Reading the interface between a minibinder and a plasmid stabilization protein

The surface covered by this binder spans helices and neighbouring strands of a plasmid stabilization protein from Candidatus Kaiserbacteria, and mixes hydrophobic, polar and charged side chains. All structures and effects on binding described here come from a computer model's assessment of the interface, not from experiment.

The target, possibly one domain of the full protein, is: MKLRLIPQATQDLHDIRAYLVPHSSSGAEHVRLAIESTIDLLALFPGIARNTDIEDVRVILVTSYPYLVYHRLTKKEVVVIHVRHSSRDFPTSSELERQ

The starting minibinder, 80 residues long, is: SKKEREKLFYKYQSQFINAYNKLEKLLNSPDDSELNKKERQRIAKEMISYHDEIQKLRIQEDGEPGYYGELEIIRKLAKQ

Structure prediction before any mutation:
Amino acid sequence: MKLRLIPQATQDLHDIRAYLVPHSSSGAEHVRLAIESTIDLLALFPGIARNTDIEDVRVILVTSYPYLVYHRLTKKEVVVIHVRHSSRDFPTSSELERQ
Amino acid sequence: SKKEREKLFYKYQSQFINAYNKLEKLLNSPDDSELNKKERQRIAKEMISYHDEIQKLRIQEDGEPGYYGELEIIRKLAKQ
């Protein structure tokens, strides 16, 4: 399947990096790679992701790091809509459905 | 409870992903030995088991399994 990130998801990745780099540049790089690896696996094995309460929105935990990848699945592609730290509240229906 | 299912779900996700990373390394290796083939088979069986546990959790949460044909290659490796 193909992968696509909407602009909000790309902004989320930039925000995560901006938060982490001042604390640890190497840590920020490890988190980035883990997020990207997890997203790549969604294209191979979309069936391992968990459903959410929002129709067509699914979630997967990034391996080794407390980040959640929210996405939609179509016949042709995985569409990443948000990446968030797992301690944050679940995204609102408005944030998820505008995608 | 829902929190307990969520923890188990993420546990099996991580185990599946880690097993796939090991399998991918073996598949990319030029090693064509019987030991490499047996290790591929063992890991493929683990991946199927973790995926099955994920589907059981889906039944508990959603009332039906969300099983996809994504494991076809993995199932072939497990049967070698």
């Amino acid at each position: 399947m193909k992968l696509r990130l909407i602009p909000q998801a790309t902004q989320d990745l930039h925000d995560i990096r901006a938060y982490l780099v001042p604390h640890s540049s190497s840590g920020a790089e490890h988190v980035r790679l883990a997020i990207e690896s997890t997203i790549d696996l969604l294209a191979l094995f979309p069936g391992i992701a968990r459903n959410t309460d929002i129709e067509d929105v699914r979630v997967i935990l990034v391996t080794s790091y407390p980040y959640l990848v929210y996405h939609r699945l179509t016949k042709k592609e995985v569409v990443v809509i948000h990446v968030r730290h797992s301690s944050r509240d679940f995204p609102t229906s408005s944030e998820l459905e505008r995608q | 409870s829902k929190k307990e299912r969520e923890k188990l779900f993420y546990k099996y996700q991580s185990q599946f992903i880690n097993a796939y990373n090991k399998l991918e390394k073996l598949l990319n290796s030029p090693d064509d030995s019987e030991l490499n083939k047996k290790e591929r088979q063992r890991i493929a069986k683990e991946m199927i088991s973790y995926h099955d546990e994920i589907q059981k959790l889906r039944i508990q949460e959603d009332g039906e399994p969300g099983y996809y044909g994504e494991l076809e290659i993995i199932r072939k490796l497990a049967k070698q």

Each candidate carries mutations in the binder and is compared with the working design, the best one so far.

What happens with Glu6 to Asp, Ser14 to Ala, Glu70 to Ile and Leu71 to Phe? The candidate comes out behind in the prediction. In the first helix, Asp6 keeps the salt bridge to target Arg50, and Ala14 gives up only a faint contact. In the third, Ile70 cannot make glutamate's hydrogen bond to the backbone of target Gly47, and Phe71 loses contact with target Phe45. These losses may matter, but no mutation is tested alone.

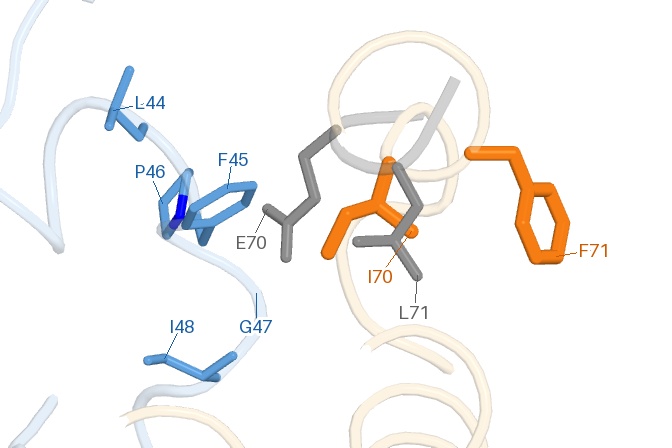
Glu70 to Ile and Leu71 to Phe near target Phe45, Pro46 and Gly47, with old side chains gray, new ones orange and target residues blue. In every panel, a dashed line is a polar contact in that particular model; the text counts only contacts that most of the models share.

How does the binder fare with Ile17 to Val, Met47 to Gln, Gln55 to Lys and Glu70 to Arg? The predicted loss is large, and the model cannot place the binder reliably. Beforehand, Ile17 in the first helix rests on target Leu41 and Ile48, Met47 in the second grazes target Phe45, and Gln55 and Glu70 hydrogen-bond to the backbone of target Gly47. The new contacts are unknown, so the cause stays open.

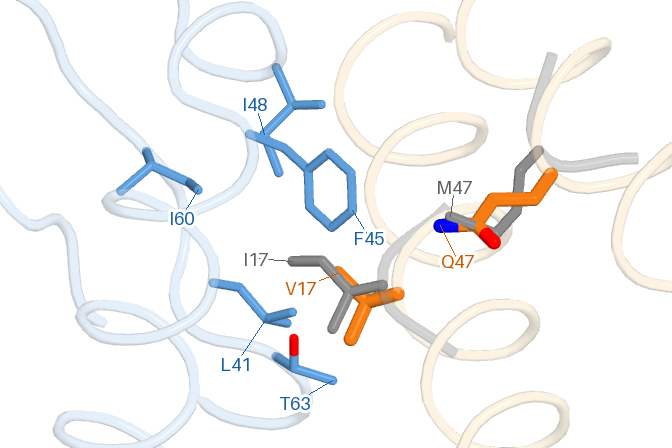
Ile17 to Val and Met47 to Gln, with target Leu41, Phe45 and Ile48.

What does Gly66 to Glu do, in the loop after the second helix? This candidate is predicted to bind more tightly and becomes the working design. Glycine hardly reaches target Gly47, whereas glutamate forms a salt bridge with target Arg58. That arginine lies near the binder's own Arg58, so a negative charge may ease their repulsion. Replacing a flexible glycine could also steady the loop.

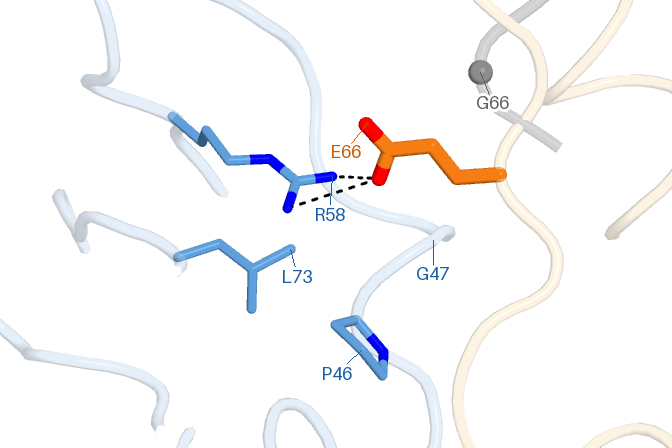
Gly66 to Glu, with target Gly47 and Arg58.

Does Ser14 to Gln, in the first helix, change the ranking? It stays about level, and the serine is kept. Both side chains only brush target Leu61 and Thr63, and glutamine's extra reach adds just a slight touch on target Ser64.

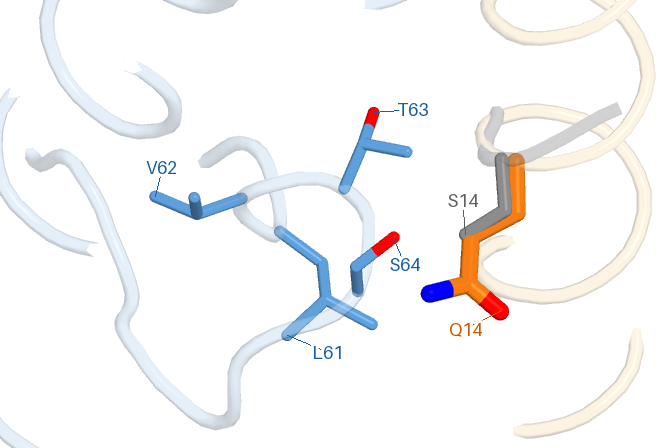
Ser14 to Gln, with target Leu61, Thr63 and Ser64.

Where do Lys2 to Arg and Gln55 to Met leave the design? It ranks lower. At the start of the first helix, Arg2 keeps a faint contact with target Arg50 but loses one with target Asp53. In the second helix, methionine lacks the amide with which Gln55 bonds to the backbone of target Gly47. Losing that bond is the likelier cause, though the pair is not separated.

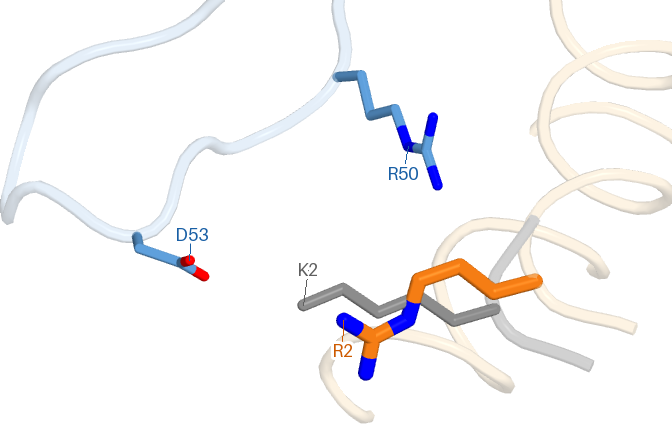
Lys2 to Arg, with target Arg50 and Asp53.

What follows from Glu6 to Val together with Glu66 to Gln? The prediction hardly moves, so both glutamates stay. Val6 still lies against target Arg50, but the salt bridges to that residue and to target Arg58 are gone, while binder Asp62 regains a hydrogen bond to target Asn51. Neither bridge looks essential, and the earlier gain at binder position 66 may owe something to simply replacing glycine.

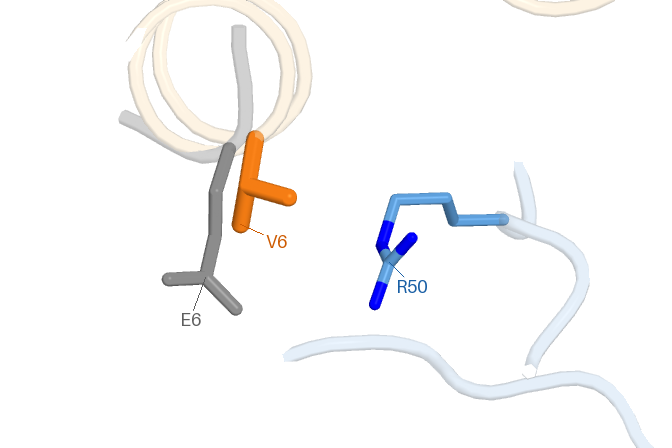
Glu6 to Val, with target Arg50.

What is the effect of Phe9 to Arg, in the first helix? The binder is less likely to bind, by the model. The phenyl ring lies against target Ala49 and Arg50. Arginine keeps only the Arg50 contact and brings positive charges together, which probably makes it a poorer partner. Binder Gln13 also loses its hydrogen bond to the backbone of target Ile48.

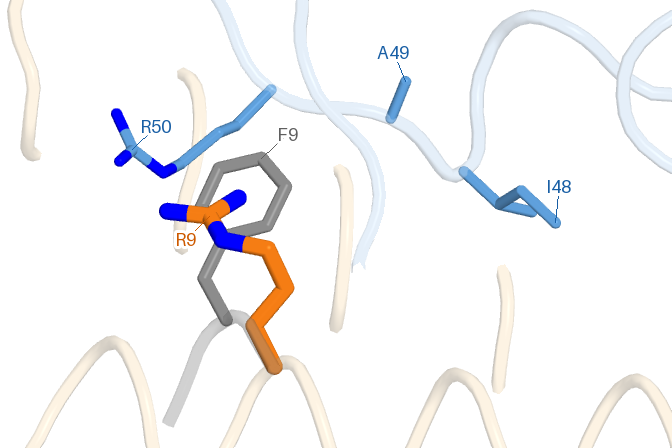
Phe9 to Arg, with target Ile48, Ala49 and Arg50.

How do Phe16 to His, Glu61 to Arg, Glu66 to Leu and Glu70 to Trp turn out? They come out far behind in the prediction, with no trustworthy arrangement of the complex. In the working design, Phe16 covers target Leu41, Phe45 and Ile48, Glu61 and Glu66 pair with target Arg50 and Arg58, and Glu70 sits against target Leu44 and Phe45. Removing these acids and adding an arginine could be unfavorable beside a basic surface, but the ring changes may count as well.

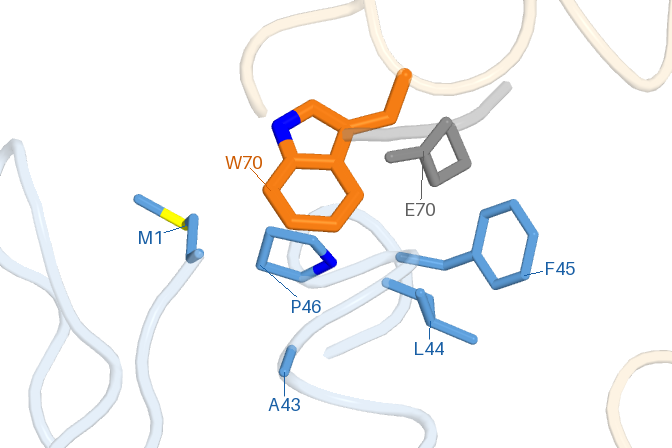
Glu70 to Trp, with the variant overlaid on the earlier design's pose, near target Leu44, Phe45 and Pro46.

What comes of Tyr20 to Met and Ile54 to Phe? The result is a large predicted loss. Met20, in the first helix, keeps tyrosine's contacts with target Leu41 and Phe45 but not Leu44. Phe54, in the second, meets target Ile48 as isoleucine does. The larger ring may crowd the interface, though these modest contact changes do not explain so big a drop.

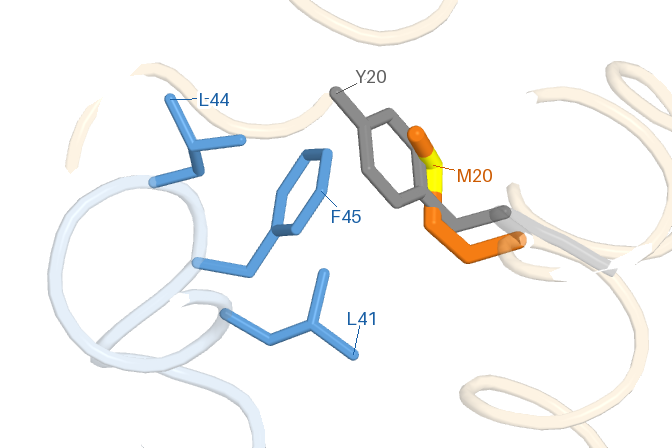
Tyr20 to Met, with target Leu41, Leu44 and Phe45.

How does Ile73 to Thr, in the third helix, compare? It ranks about the same and is not kept. Neither side chain touches the target consistently here, which probably explains why a smaller, more polar one is tolerated.

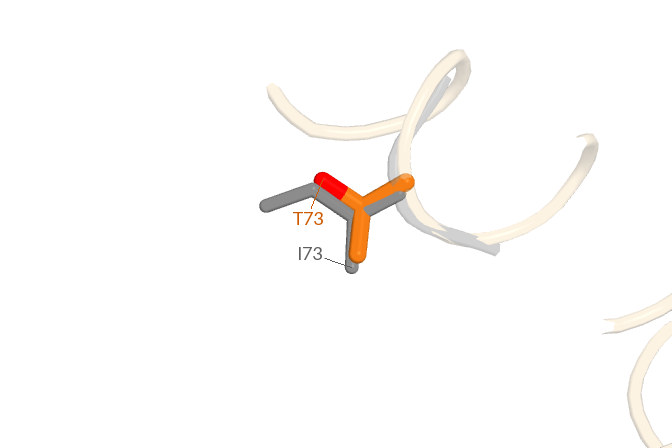
Ile73 to Thr, with no target residue near enough to be drawn.

What about Phe16 to Tyr, in the first helix? The candidate is predicted to bind more weakly. Tyrosine still meets target Phe45 and Ile48 but no longer Leu41. Its added hydroxyl may be awkward to fit or bury among these hydrophobic side chains.

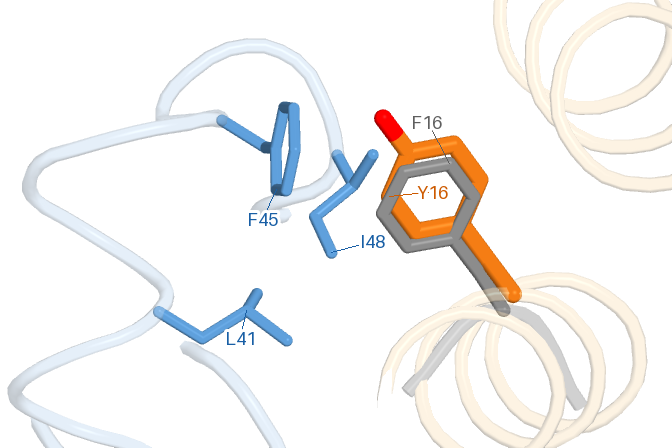
Phe16 to Tyr, with target Leu41, Phe45 and Ile48.

What does the model make of Asn21 to Gln, further along that helix? It finds no real difference, and the asparagine stays. The longer amide turns a slight touch on target Ser37 into a hydrogen bond, while binder Phe16 slips off target Leu41. A new hydrogen bond need not bring a net gain, perhaps because water can satisfy the same groups.

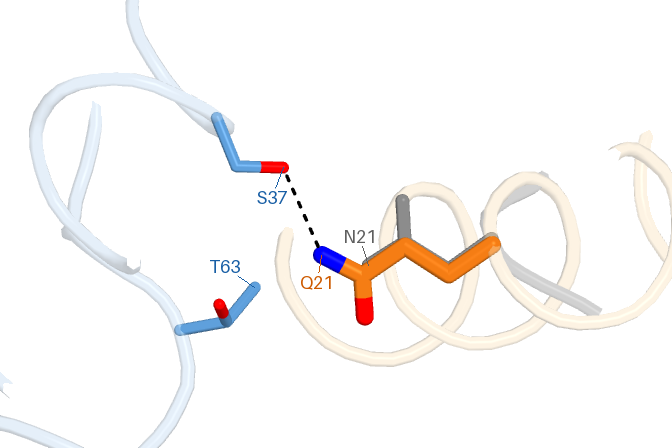
Asn21 to Gln, with target Ser37 and Thr63.

How do Gln55 to Ala and Glu61 to Asp, both in the second helix, affect the design? They bring a predicted loss. Both shorter side chains lose touch with the target, removing the hydrogen bond to the backbone of target Gly47 and the salt bridge to target Arg50. Aspartate has the same charge as glutamate but apparently too little reach. Either loss could be responsible.

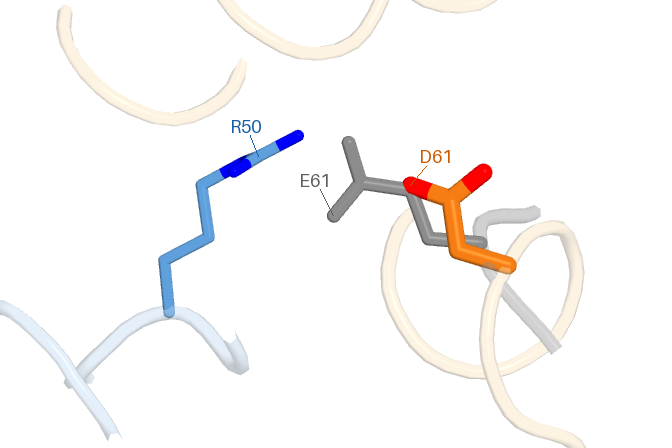
Glu61 to Asp, with target Arg50.

What happens with Arg58 to Ala and Tyr68 to Met? The candidate ranks far lower. Binder Arg58, in the second helix, hydrogen-bonds to target Asn51 and the backbone of target Ala49, while Tyr68, in the loop, rests on target Pro46 and Leu73. Neither replacement holds a contact. Any relief from separating the like charges seems outweighed by these combined losses.

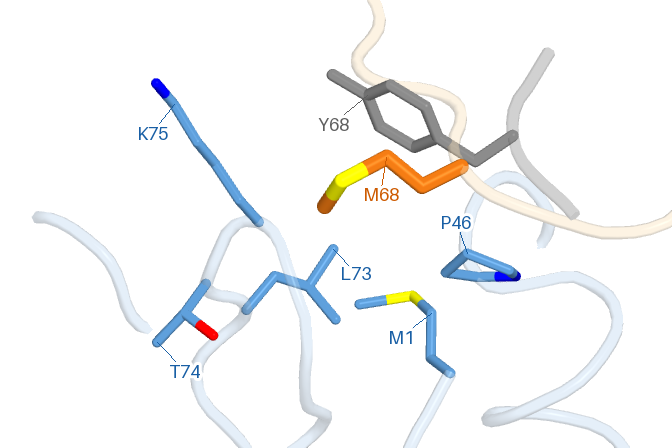
Tyr68 to Met, with target Met1, Pro46 and Leu73.

Where do Tyr10 to Phe and His51 to Phe place the design? It comes out ahead in the prediction and becomes the working design. In the first helix, position 10 shifts from target Leu61 and Leu68 to Arg50 and Val59. In the second, Phe51 settles against target Gly47 and Ile48, which histidine only grazes, and binder Met47 now meets target Phe45. Better hydrophobic coverage is a plausible reason, with the credit belonging to the pair.

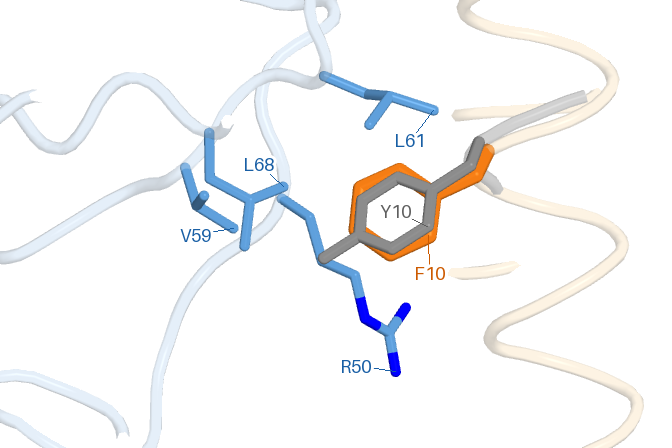
Tyr10 to Phe, with target Arg50, Val59, Leu61 and Leu68.

What does Tyr20 to Ala do? The prediction is essentially unchanged, and the tyrosine stays. Alanine keeps the contact with target Leu41 and gives up Leu44 and Phe45, so the ring appears dispensable. This casts suspicion on Ile54 to Phe in the earlier pair, although the working design has since changed.

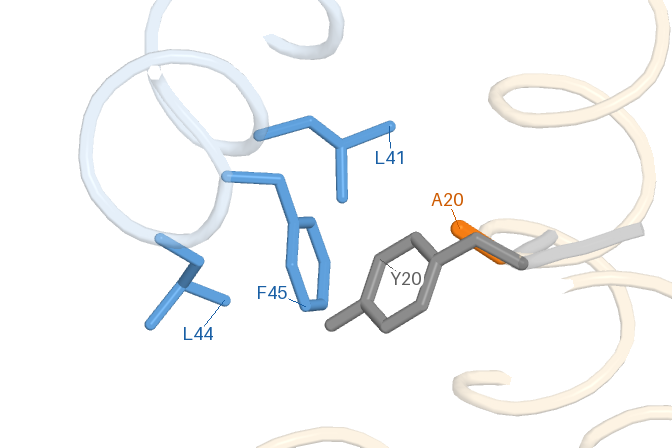
Tyr20 to Ala, with target Leu41, Leu44 and Phe45.

How do Ile17 to Gln, Tyr20 to Ala, Asn21 to Gln and Glu24 to Leu, all in the first helix, fare together? They give a predicted gain and are carried forward. Gln17 loses isoleucine's contact with target Ile48, keeps Leu41, Ile60 and Thr63, and adds a hydrogen bond to the backbone of target Leu61. Ala20 and Gln21 touch target Leu41, and Gln21 bonds to target Ser37. Leu24 brushes target Leu41 and Leu44, where glutamate has no lasting contact. Since Ala20 and Gln21 are each neutral alone, the gain may come from Gln17, Leu24 or the combination.

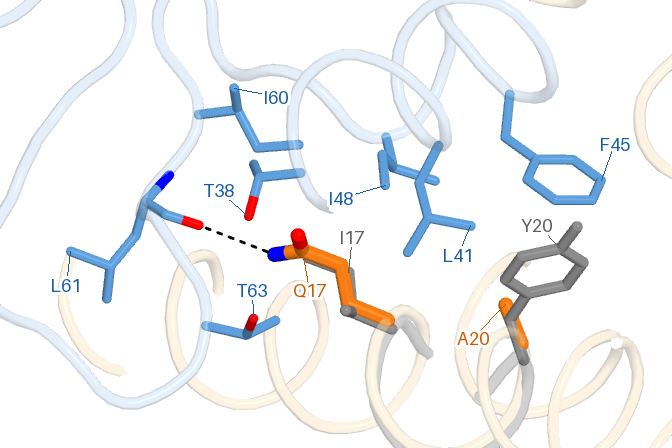
Ile17 to Gln and Tyr20 to Ala, with target Leu41, Ile48, Ile60, Leu61 and Thr63.

What is the effect of Phe16 to Leu? The candidate is predicted to bind much more weakly. Phenylalanine lies against target Phe45 and Ile48, whereas leucine loses Phe45 and scarcely reaches Ile48. Taken with the tyrosine result, this suggests that the site needs a broad aromatic ring without a polar tip.

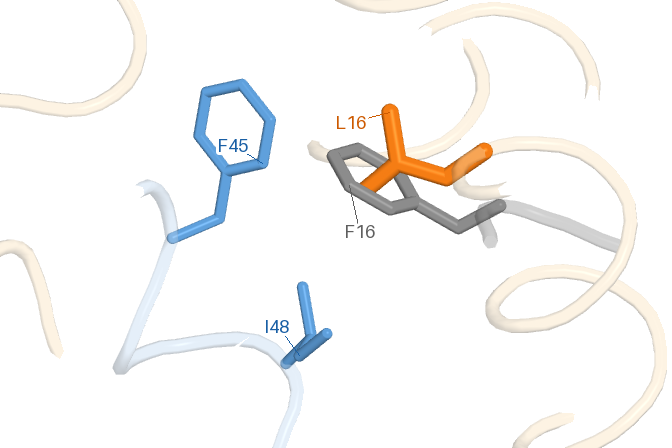
Phe16 to Leu, with target Phe45 and Ile48.

The best design overall carries Tyr10 to Phe, Ile17 to Gln, Tyr20 to Ala, Asn21 to Gln, Glu24 to Leu, His51 to Phe and Gly66 to Glu. It ranks far above the start, and the model is confident of its interface.

Its sequence is: SKKEREKLFFKYQSQFQNAAQKLLKLLNSPDDSELNKKERQRIAKEMISYFDEIQKLRIQEDGEPEYYGELEIIRKLAKQ

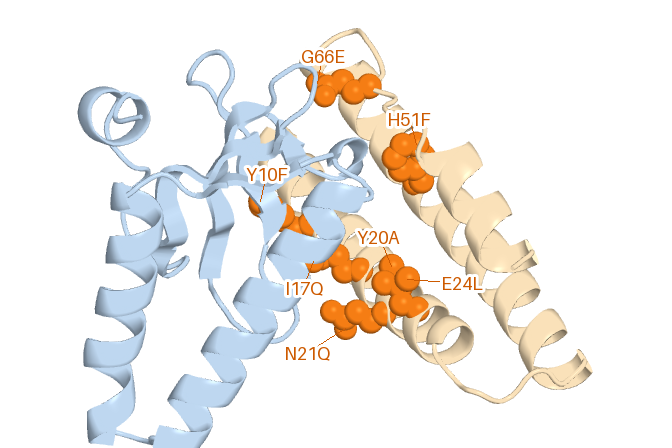
The whole final complex, with the target pale blue, the binder pale orange and side chains that differ from the start as orange spheres.

The predictions favor a binder that covers target Phase45 and Ile48 with hydrophobic side chains. The clearest preferences are for phenylalanine at binder position 16, over that patch, and at position 9, against target Ala49 and Arg50. Results from combined mutations also support the binder's Phe10, Phe51, Ile54 and loop Tyr68.

Around these, the model favors polar side chains that reach exposed target backbone: binder Gln13 and Gln17 at target Leu61, and binder Gln55, Arg58 and Glu70 at target Gly47, with Arg58 also reaching Ala49. Glutamates at binder positions 61 and 66 suit the target's arginines, though not every salt bridge is needed. Binder positions 14, 20, 21 and 73 tolerate the single changes tried. The predictions argue against leucine or tyrosine at binder position 16, arginine at 9 and, less certainly, a bulky ring at 54 or replacements that lose the polar contacts at 55, 58, 61 and 70.